# Mutational analysis of a minibinder against a HIRAN domain-containing protein

A phenylalanine, presented on a helix beside a methionine, gave the binding site its character: a hydrophobic patch bordered by loops bearing aspartates. The target was a HIRAN domain-containing protein from Sphingomonadales, and the binder was an 86-residue design with two helices.

Target sequence: MPRELSLAVVGAQYPNKRGPTRAFGIAMCRPGDPIELRPEPKNPADERAVAVFTADNIQIGYITAERAPYIGGIIKAGREVRTIFQAPTQWGAIVRCAFDGASPSLPARRPAAAPADFDDIDQTPPAGWDI

Starting binder: DENLTPEEREERKAQLKEDLKNAIEFYKEQFETFIERVKEAYEEFKKAKDKEEGKKELKRKVWRAYQRFLRKIRRITEFLPERHFQ

Predicted complex (target, then binder):
Amino acid sequence: MPRELSLAVVGAQYPNKRGPTRAFGIAMCRPGDPIELRPEPKNPADERAVAVFTADNIQIGYITAERAPYIGGIIKAGREVRTIFQAPTQWGAIVRCAFDGASPSLPARRPAAAPADFDDIDQTPPAGWDI
Amino acid sequence: DENLTPEEREERKAQLKEDLKNAIEFYKEQFETFIERVKEAYEEFKKAKDKEEGKKELKRKVWRAYQRFLRKIRRITEFLPERHFQ
């Protein structure tokens, strides 16, 4: 049976090694935007850590240490997890997850920016694109 | 804004500068992603047995990669004005 839950994302105050800051990535998000959860099994500080990324490949933080083993275990087991941005917080963000093919829903949804899913753009190249 | 104190004007200017720095980093990463997709499509084309079909597929993949890149850039060009000028 599908379940939904919200998860806290923390660590937005820490820098990314390169690219935009975590705070900037959060500021660009709208409710409902796709989010990717990336387990880090080779993280020497915490092998159960789960990093959180925007659809633009900007890390915005980590799932809390309390909840990371749960969600990371589901992902490692190969179960489908769909995640969306819910809201910013003082220390990061809240994301909303649904499982096993379900789509997550927002409790107080606002109009969101269109998803950044570019696989739906299938257009024949215009004349002059003979590369 | 006409209603800002000198201190508020400096804070907004600092925030804009920081956001522009982040936007440049965003652009660089999206452009690098676009280039990598084009390189991958070209390597696939070089391996194609039917070069006419391979050329059509190459053009389609390059077009799609370019459209993805433009959508990412549109997001940043819309974000900055909404944040700072509206």

All structures and effects on binding came from a prediction model and should be read as plausible estimates, since nothing was measured. Each mutant was built from, and compared with, the best design so far, termed the incumbent. Residues belong to the binder unless assigned to the target.

## p.Phe26Ser and p.Glu29Pro

In helix 1, Phe26 lay against target Pro20, Met28, Asp56 and Ile58, while Glu29 grazed target Arg18, Gly19 and Pro20. The mutant ranked far lower and could not be placed reliably. Serine removes hydrophobic bulk and proline disrupts helices, so either could have been responsible.

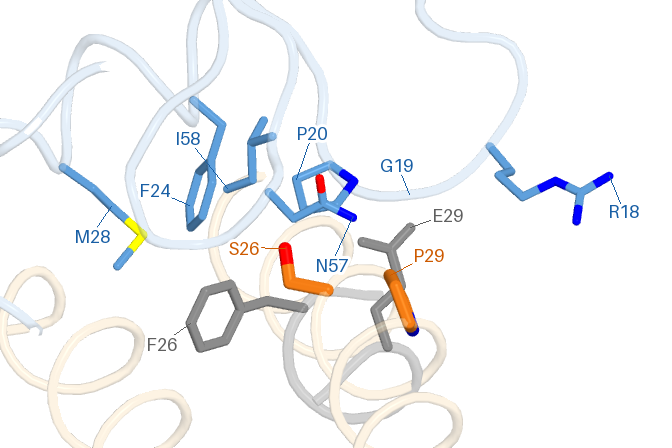
Mutations p.Phe26Ser and p.Glu29Pro on the earlier pose, with old side chains gray, new ones orange and target residues, including Pro20 and Met28, blue. Each close-up shows one of several predicted models, with close polar atoms joined by dashes; only those that persist from model to model count as bonds in the text.

## p.Asp1Ser and p.Gln15Asp

Neither the N-terminal Asp1 nor Gln15 in helix 1 had a steady target partner. Superior by the score, this mutant became the incumbent. The new residues also made no steady contact, leaving the gain without a direct explanation. Elsewhere, Ala23 and Phe26 met target Phe24 and Gln30 hydrogen-bonded to target Asp56, while contacts with target Pro20, Gln123 and Trp129 thinned.

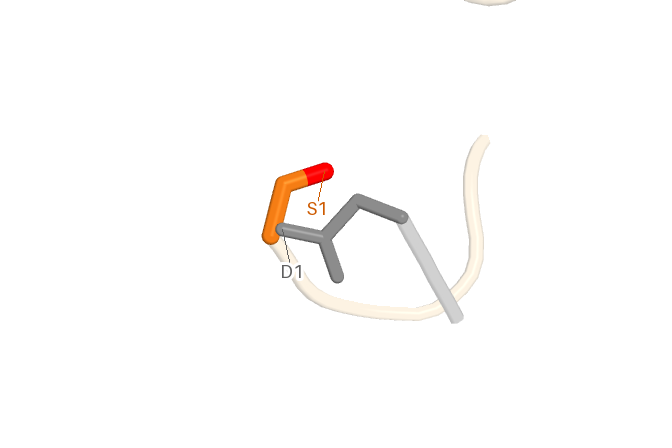
Mutation p.Asp1Ser, with the old binder on the new pose and no target residue nearby.

## p.Arg71Lys and p.Phe79Ile

In helix 2, Arg71 hydrogen-bonded to the backbone of target Phe118, and Phe79 covered target Phe24, Ala27 and Met28. The pair was expected to reduce affinity greatly. Ile79 kept the same partners and Lys71 paired with target Asp117, but Arg75 lost its salt bridges to target Asp33 and Asp117. That disturbed charge network may have contributed.

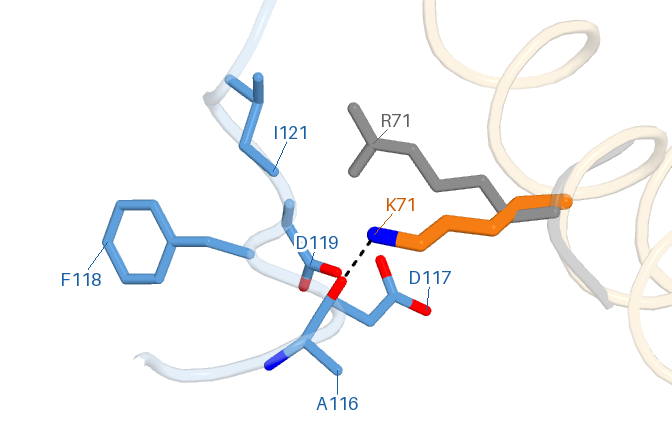
Mutation p.Arg71Lys beside target Asp117, Phe118 and Asp119.

## p.Phe26Met and p.Arg71His

Phe26 now rested on target Phe24, Met28, Asp56 and Ile58, and Arg71 still bonded to target Phe118. Replacing both gave a far inferior score and no dependable pose. Flexible methionine may have substituted poorly for a flat ring, and histidine lacks arginine's reach and steady charge.

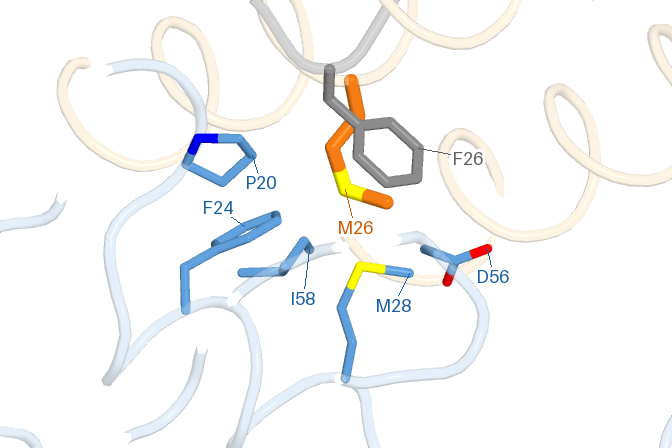
Mutation p.Phe26Met among target Phe24, Met28, Asp56 and Ile58.

## p.Arg68Asp and p.Phe79His

Arg68 in helix 2 formed a salt bridge with target Asp119, while Phe79 lay over target Phe24, Ala27 and Met28. The mutant ranked higher, and both mutations were carried forward. His79 preserved the packing with a more polar ring, whereas Asp68 had no regular partner. The bridge was apparently dispensable, although the contacts did not explain the improvement.

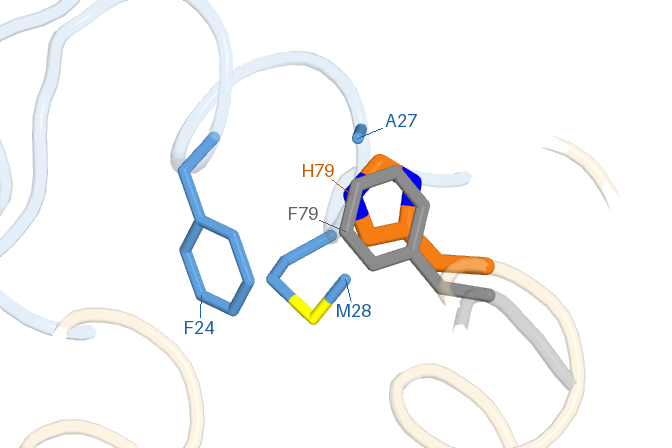
Mutation p.Phe79His against target Phe24, Ala27 and Met28.

## p.Asp19Pro and p.Glu25Val

Along helix 1, Asp19 brushed target Phe24, and Glu25 leaned on target Gly19 and Pro20. A reduction in affinity was predicted. Pro19 made no lasting contact, and Val25 reached only target Pro20. Both replacements are poor helix formers, which may have mattered as much as the lost packing.

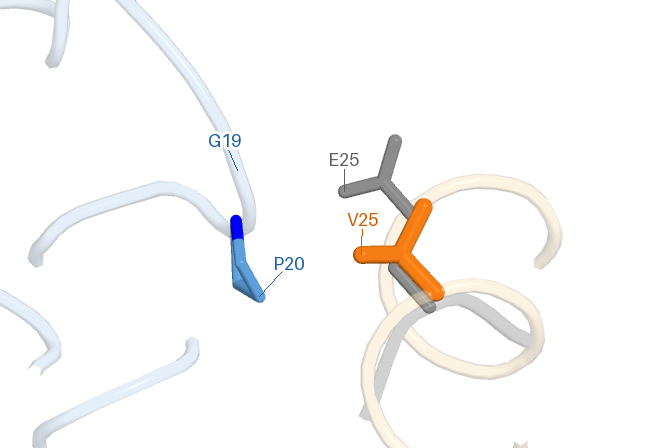
Mutation p.Glu25Val beside target Gly19 and Pro20.

## p.Glu25Asp and p.Arg74Asn

Glu25 spanned target Gly19 and Pro20, whereas Arg74 in helix 2 had no consistent partner. This combination ranked far below the incumbent. Asp25 retained only target Pro20, and Asn74 remained unengaged. Other losses included the bond from Asn22 to the backbone of target Thr21 and the bridge from Lys59 to target Asp130. The shorter acid perhaps supported the target loop less well.

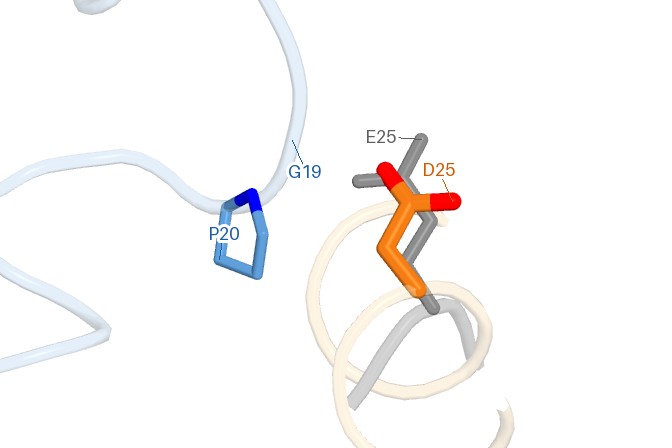
Mutation p.Glu25Asp next to target Gly19 and Pro20.

## p.Glu18Tyr and p.Asn22Phe

In helix 1, Glu18 touched target Thr21, while Asn22 hydrogen-bonded to that threonine's backbone and side chain and nestled against target Pro20 and Phe24. By the score, the mutant was greatly inferior, and no reliable complex emerged. Phenylalanine cannot supply those bonds, and the added rings may have crowded the loop.

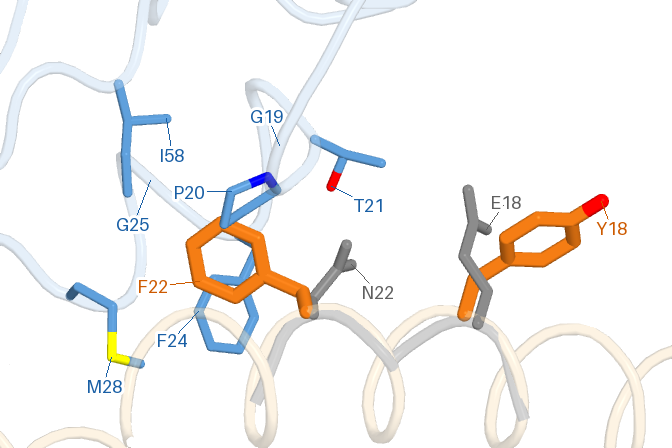
Mutations p.Glu18Tyr and p.Asn22Phe on the earlier pose, near target Pro20, Thr21 and Phe24.

## p.Phe26Ile and p.Gln67Tyr

Phe26 occupied the hydrophobic patch, and Gln67 in helix 2 contacted target Ile121. Predicted affinity fell sharply, and the binder's placement became uncertain. Isoleucine's branched shape may have fitted the patch poorly, although the tyrosine's effect was not separable.

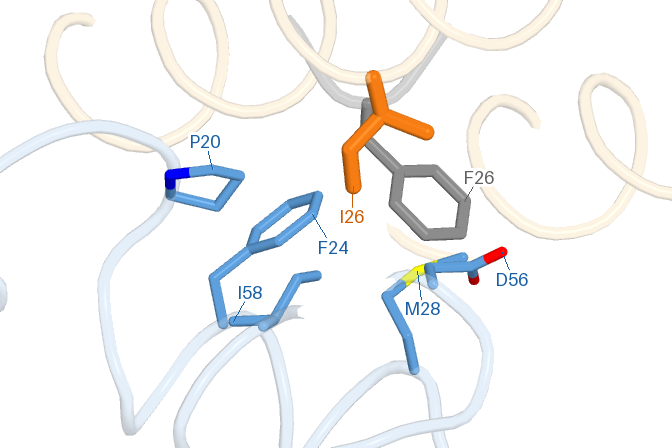
Mutation p.Phe26Ile facing target Phe24, Met28 and Ile58.

## p.Phe26Met and p.Arg75Tyr

Both Phe26 and Arg75 touched target Met28. From helix 2, Arg75 also bonded to its backbone and bridged to target Asp33, despite lying against the like-charged target Arg30. The mutant ranked much lower, with no trustworthy pose. Tyrosine cannot form that bridge, which plausibly compounded the loss of the Phe26 ring.

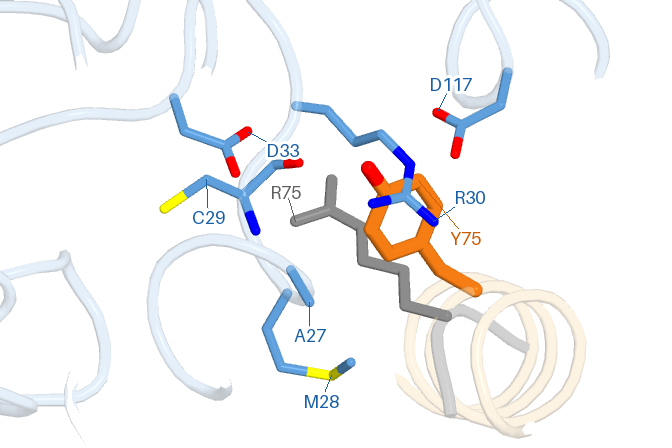
Mutation p.Arg75Tyr on the earlier pose, near target Met28, Arg30 and Asp33.

## p.Glu29Lys and p.Lys49Gly

In the incumbent, neither Glu29 in helix 1 nor Lys49 in the connecting loop steadily touched the target. The mutations were expected to enhance affinity, and the mutant became the incumbent. Lys29 just reached target Asp56, Gly49 remained unengaged, and Arg60 left target Pro125. A positive charge near the acidic surface, or an easier turn through glycine, could account for the gain.

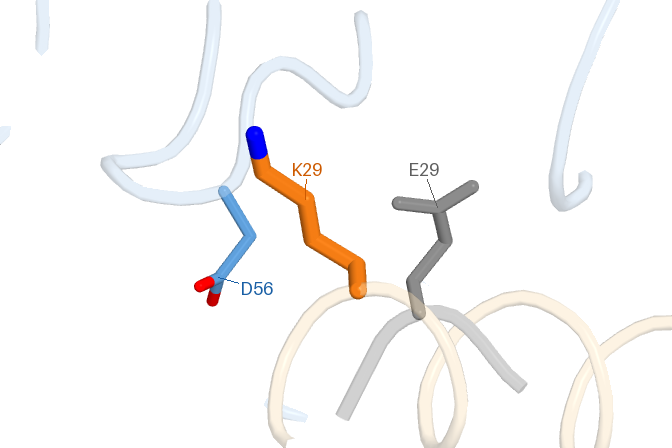
Mutation p.Glu29Lys near target Asp56.

## p.Asn22Asp and p.Arg75Lys

Asn22 bonded to target Thr21, while Arg75 linked target Asp33, Asp117 and the Met28 backbone. The result ranked far lower and lacked a credible pose. Although both exchanges look conservative, aspartate loses the amide's hydrogen-bond donor, and lysine probably cannot engage as many partners as arginine.

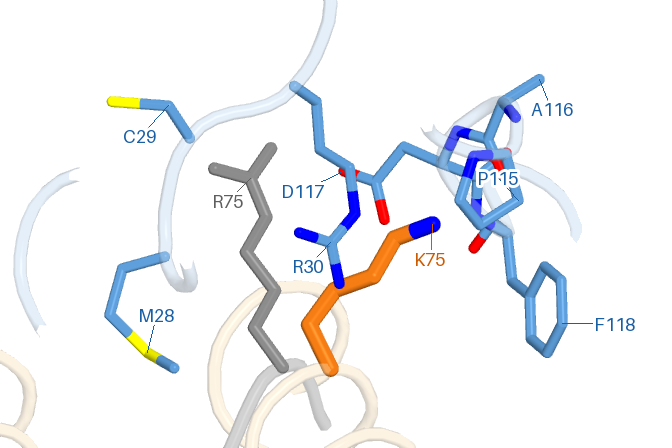
Mutation p.Arg75Lys on the earlier pose, near target Met28, Arg30 and Asp117.

## p.Gln30Arg and p.Arg71Asn

Gln30 in helix 1 hydrogen-bonded to target Asp56, and Arg71 now lay against target Asp117. This mutant proved far inferior by the score. Arg30 formed a salt bridge with target Asp56, but Asn71 held no steady contact. The new bridge apparently either failed to offset the loss of Arg71 or carried a cost of its own.

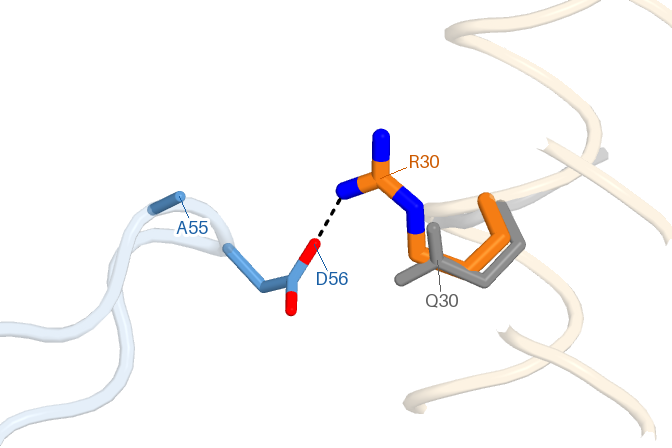
Mutation p.Gln30Arg beside target Ala55 and Asp56.

## p.Phe26Leu and p.Arg71Asn

Phe26 sat among target Phe24, Met28, Asp56 and Ile58, with Arg71 against target Asp117. A large reduction in affinity was expected, and the model settled on no convincing arrangement. Leucine keeps hydrophobicity but loses the flat ring, a possible penalty alongside the shorter, neutral Asn71.

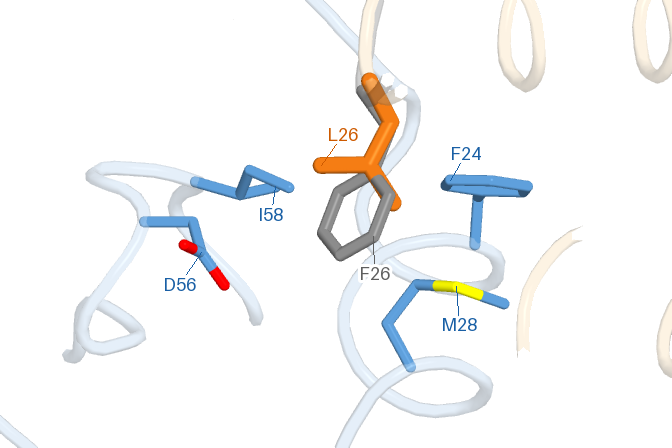
Mutation p.Phe26Leu on the earlier pose, among target Phe24, Met28, Asp56 and Ile58.

## p.Asn22Ala and p.Arg71Asn

Asn22 bonded to target Thr21, and Arg71 met target Asp117. The mutant ranked far beneath the incumbent. Ala22 still touched target Pro20 and Phe24 but made no hydrogen bonds, and Asn71 only skimmed target Arg30. The pose shifted, bringing Asp15 and Asp19 to target Thr21 and parting Phe26 from target Phe24. Asn22 may therefore have helped align helix 1.

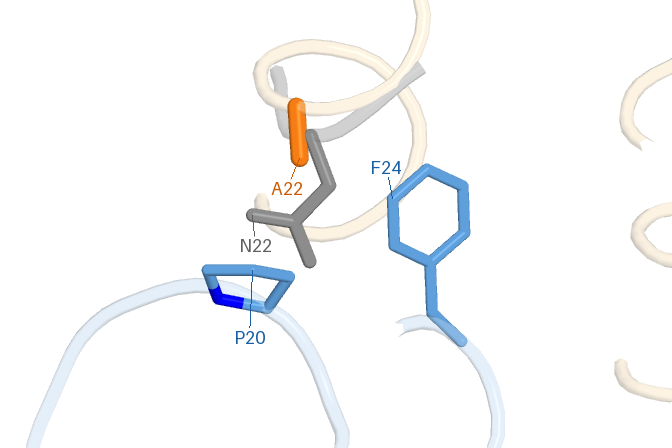
Mutation p.Asn22Ala near target Pro20 and Phe24, with the old binder on the new pose.

## p.Asn22Ala and p.Phe26Leu

Asn22 and Phe26, a helical turn apart, both contacted target Phe24. Their joint replacement was predicted to reduce affinity severely, and no pose could be assigned with confidence. Helix 1 presumably lost polar anchoring and aromatic packing together.

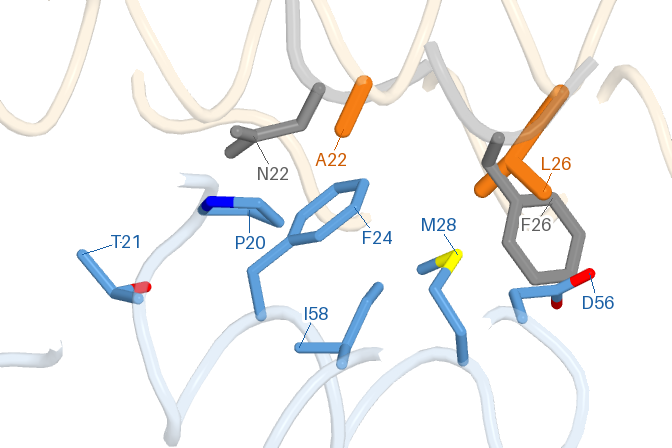
Mutations p.Asn22Ala and p.Phe26Leu near target Thr21, Phe24 and Met28.

## p.Arg71Asn and p.His84Tyr

Arg71 rested on target Asp117, while His84, near the end of helix 2, had no stable partner. The mutant ranked lower. Neither new residue steadily engaged the target, and the pose moved, consistent with Arg71 helping to position its helix.

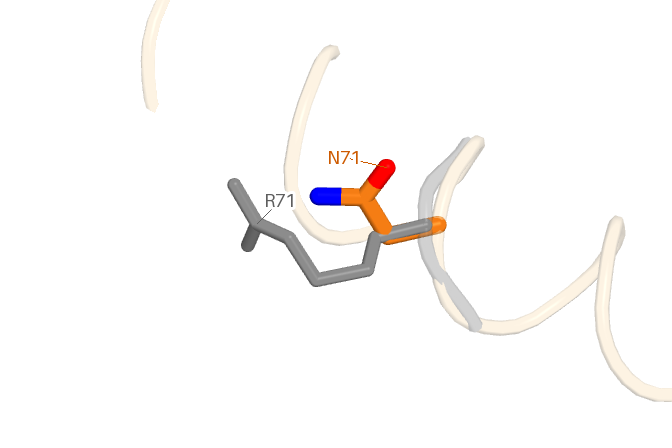
Mutation p.Arg71Asn, with the old binder on the new pose and no target residue nearby.

## p.Asn22Ala and p.Glu25Val

Asn22 and Glu25 together held the target loop from Gly19 to Thr21. The score placed this mutant far lower. Ala22 packed without hydrogen bonds, Val25 lost the loop, and Phe26 separated from target Phe24, Asp56 and Ile58. Asp19 again bonded to the backbone of target Thr21, supporting an aligning role for Asn22.

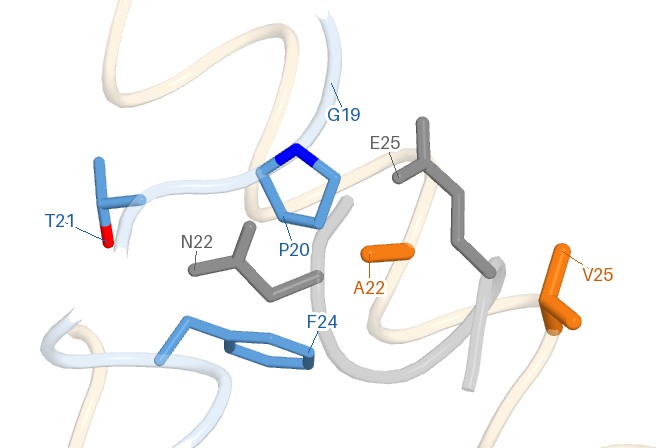
Mutations p.Asn22Ala and p.Glu25Val beside target Gly19, Pro20, Thr21 and Phe24.

## The resulting design and the target's preferences

The best design carried p.Asp1Ser, p.Gln15Asp, p.Glu29Lys, p.Lys49Gly, p.Arg68Asp and p.Phe79His. It ranked far above the start, and its interface was predicted with confidence.

Final binder: SENLTPEEREERKADLKEDLKNAIEFYKKQFETFIERVKEAYEEFKKAGDKEEGKKELKRKVWRAYQDFLRKIRRITEHLPERHFQ

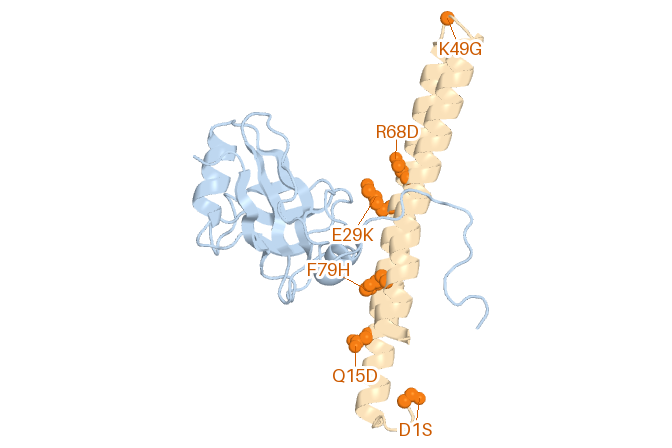
The final complex, with the target pale blue, the binder pale orange and side chains differing from the start as orange spheres.

Because mutations came in pairs, individual roles remained inferences. On helix 1, the predictions favored an aromatic ring at position 26 against target Phe24, Met28 and Ile58, a small amide at 22 bonding to target Thr21, and glutamate's length at 25 along target Gly19 and Pro20. On helix 2, they favored arginines at 71 and 75, together engaging target Asp117, Asp33 and the Met28 backbone, and accepted either histidine or phenylalanine at 79 over the hydrophobic patch. Gln30 and Lys72 complemented target Asp56, and Glu78 paired with target Arg30.

The predictions disfavored every mutant that replaced Asn22, Glu25, Phe26, Arg71 or Arg75, even conservatively, and both that put proline into helix 1. Gains came with that core preserved, in mutants that mostly altered charges at the rim of the interface or beyond it.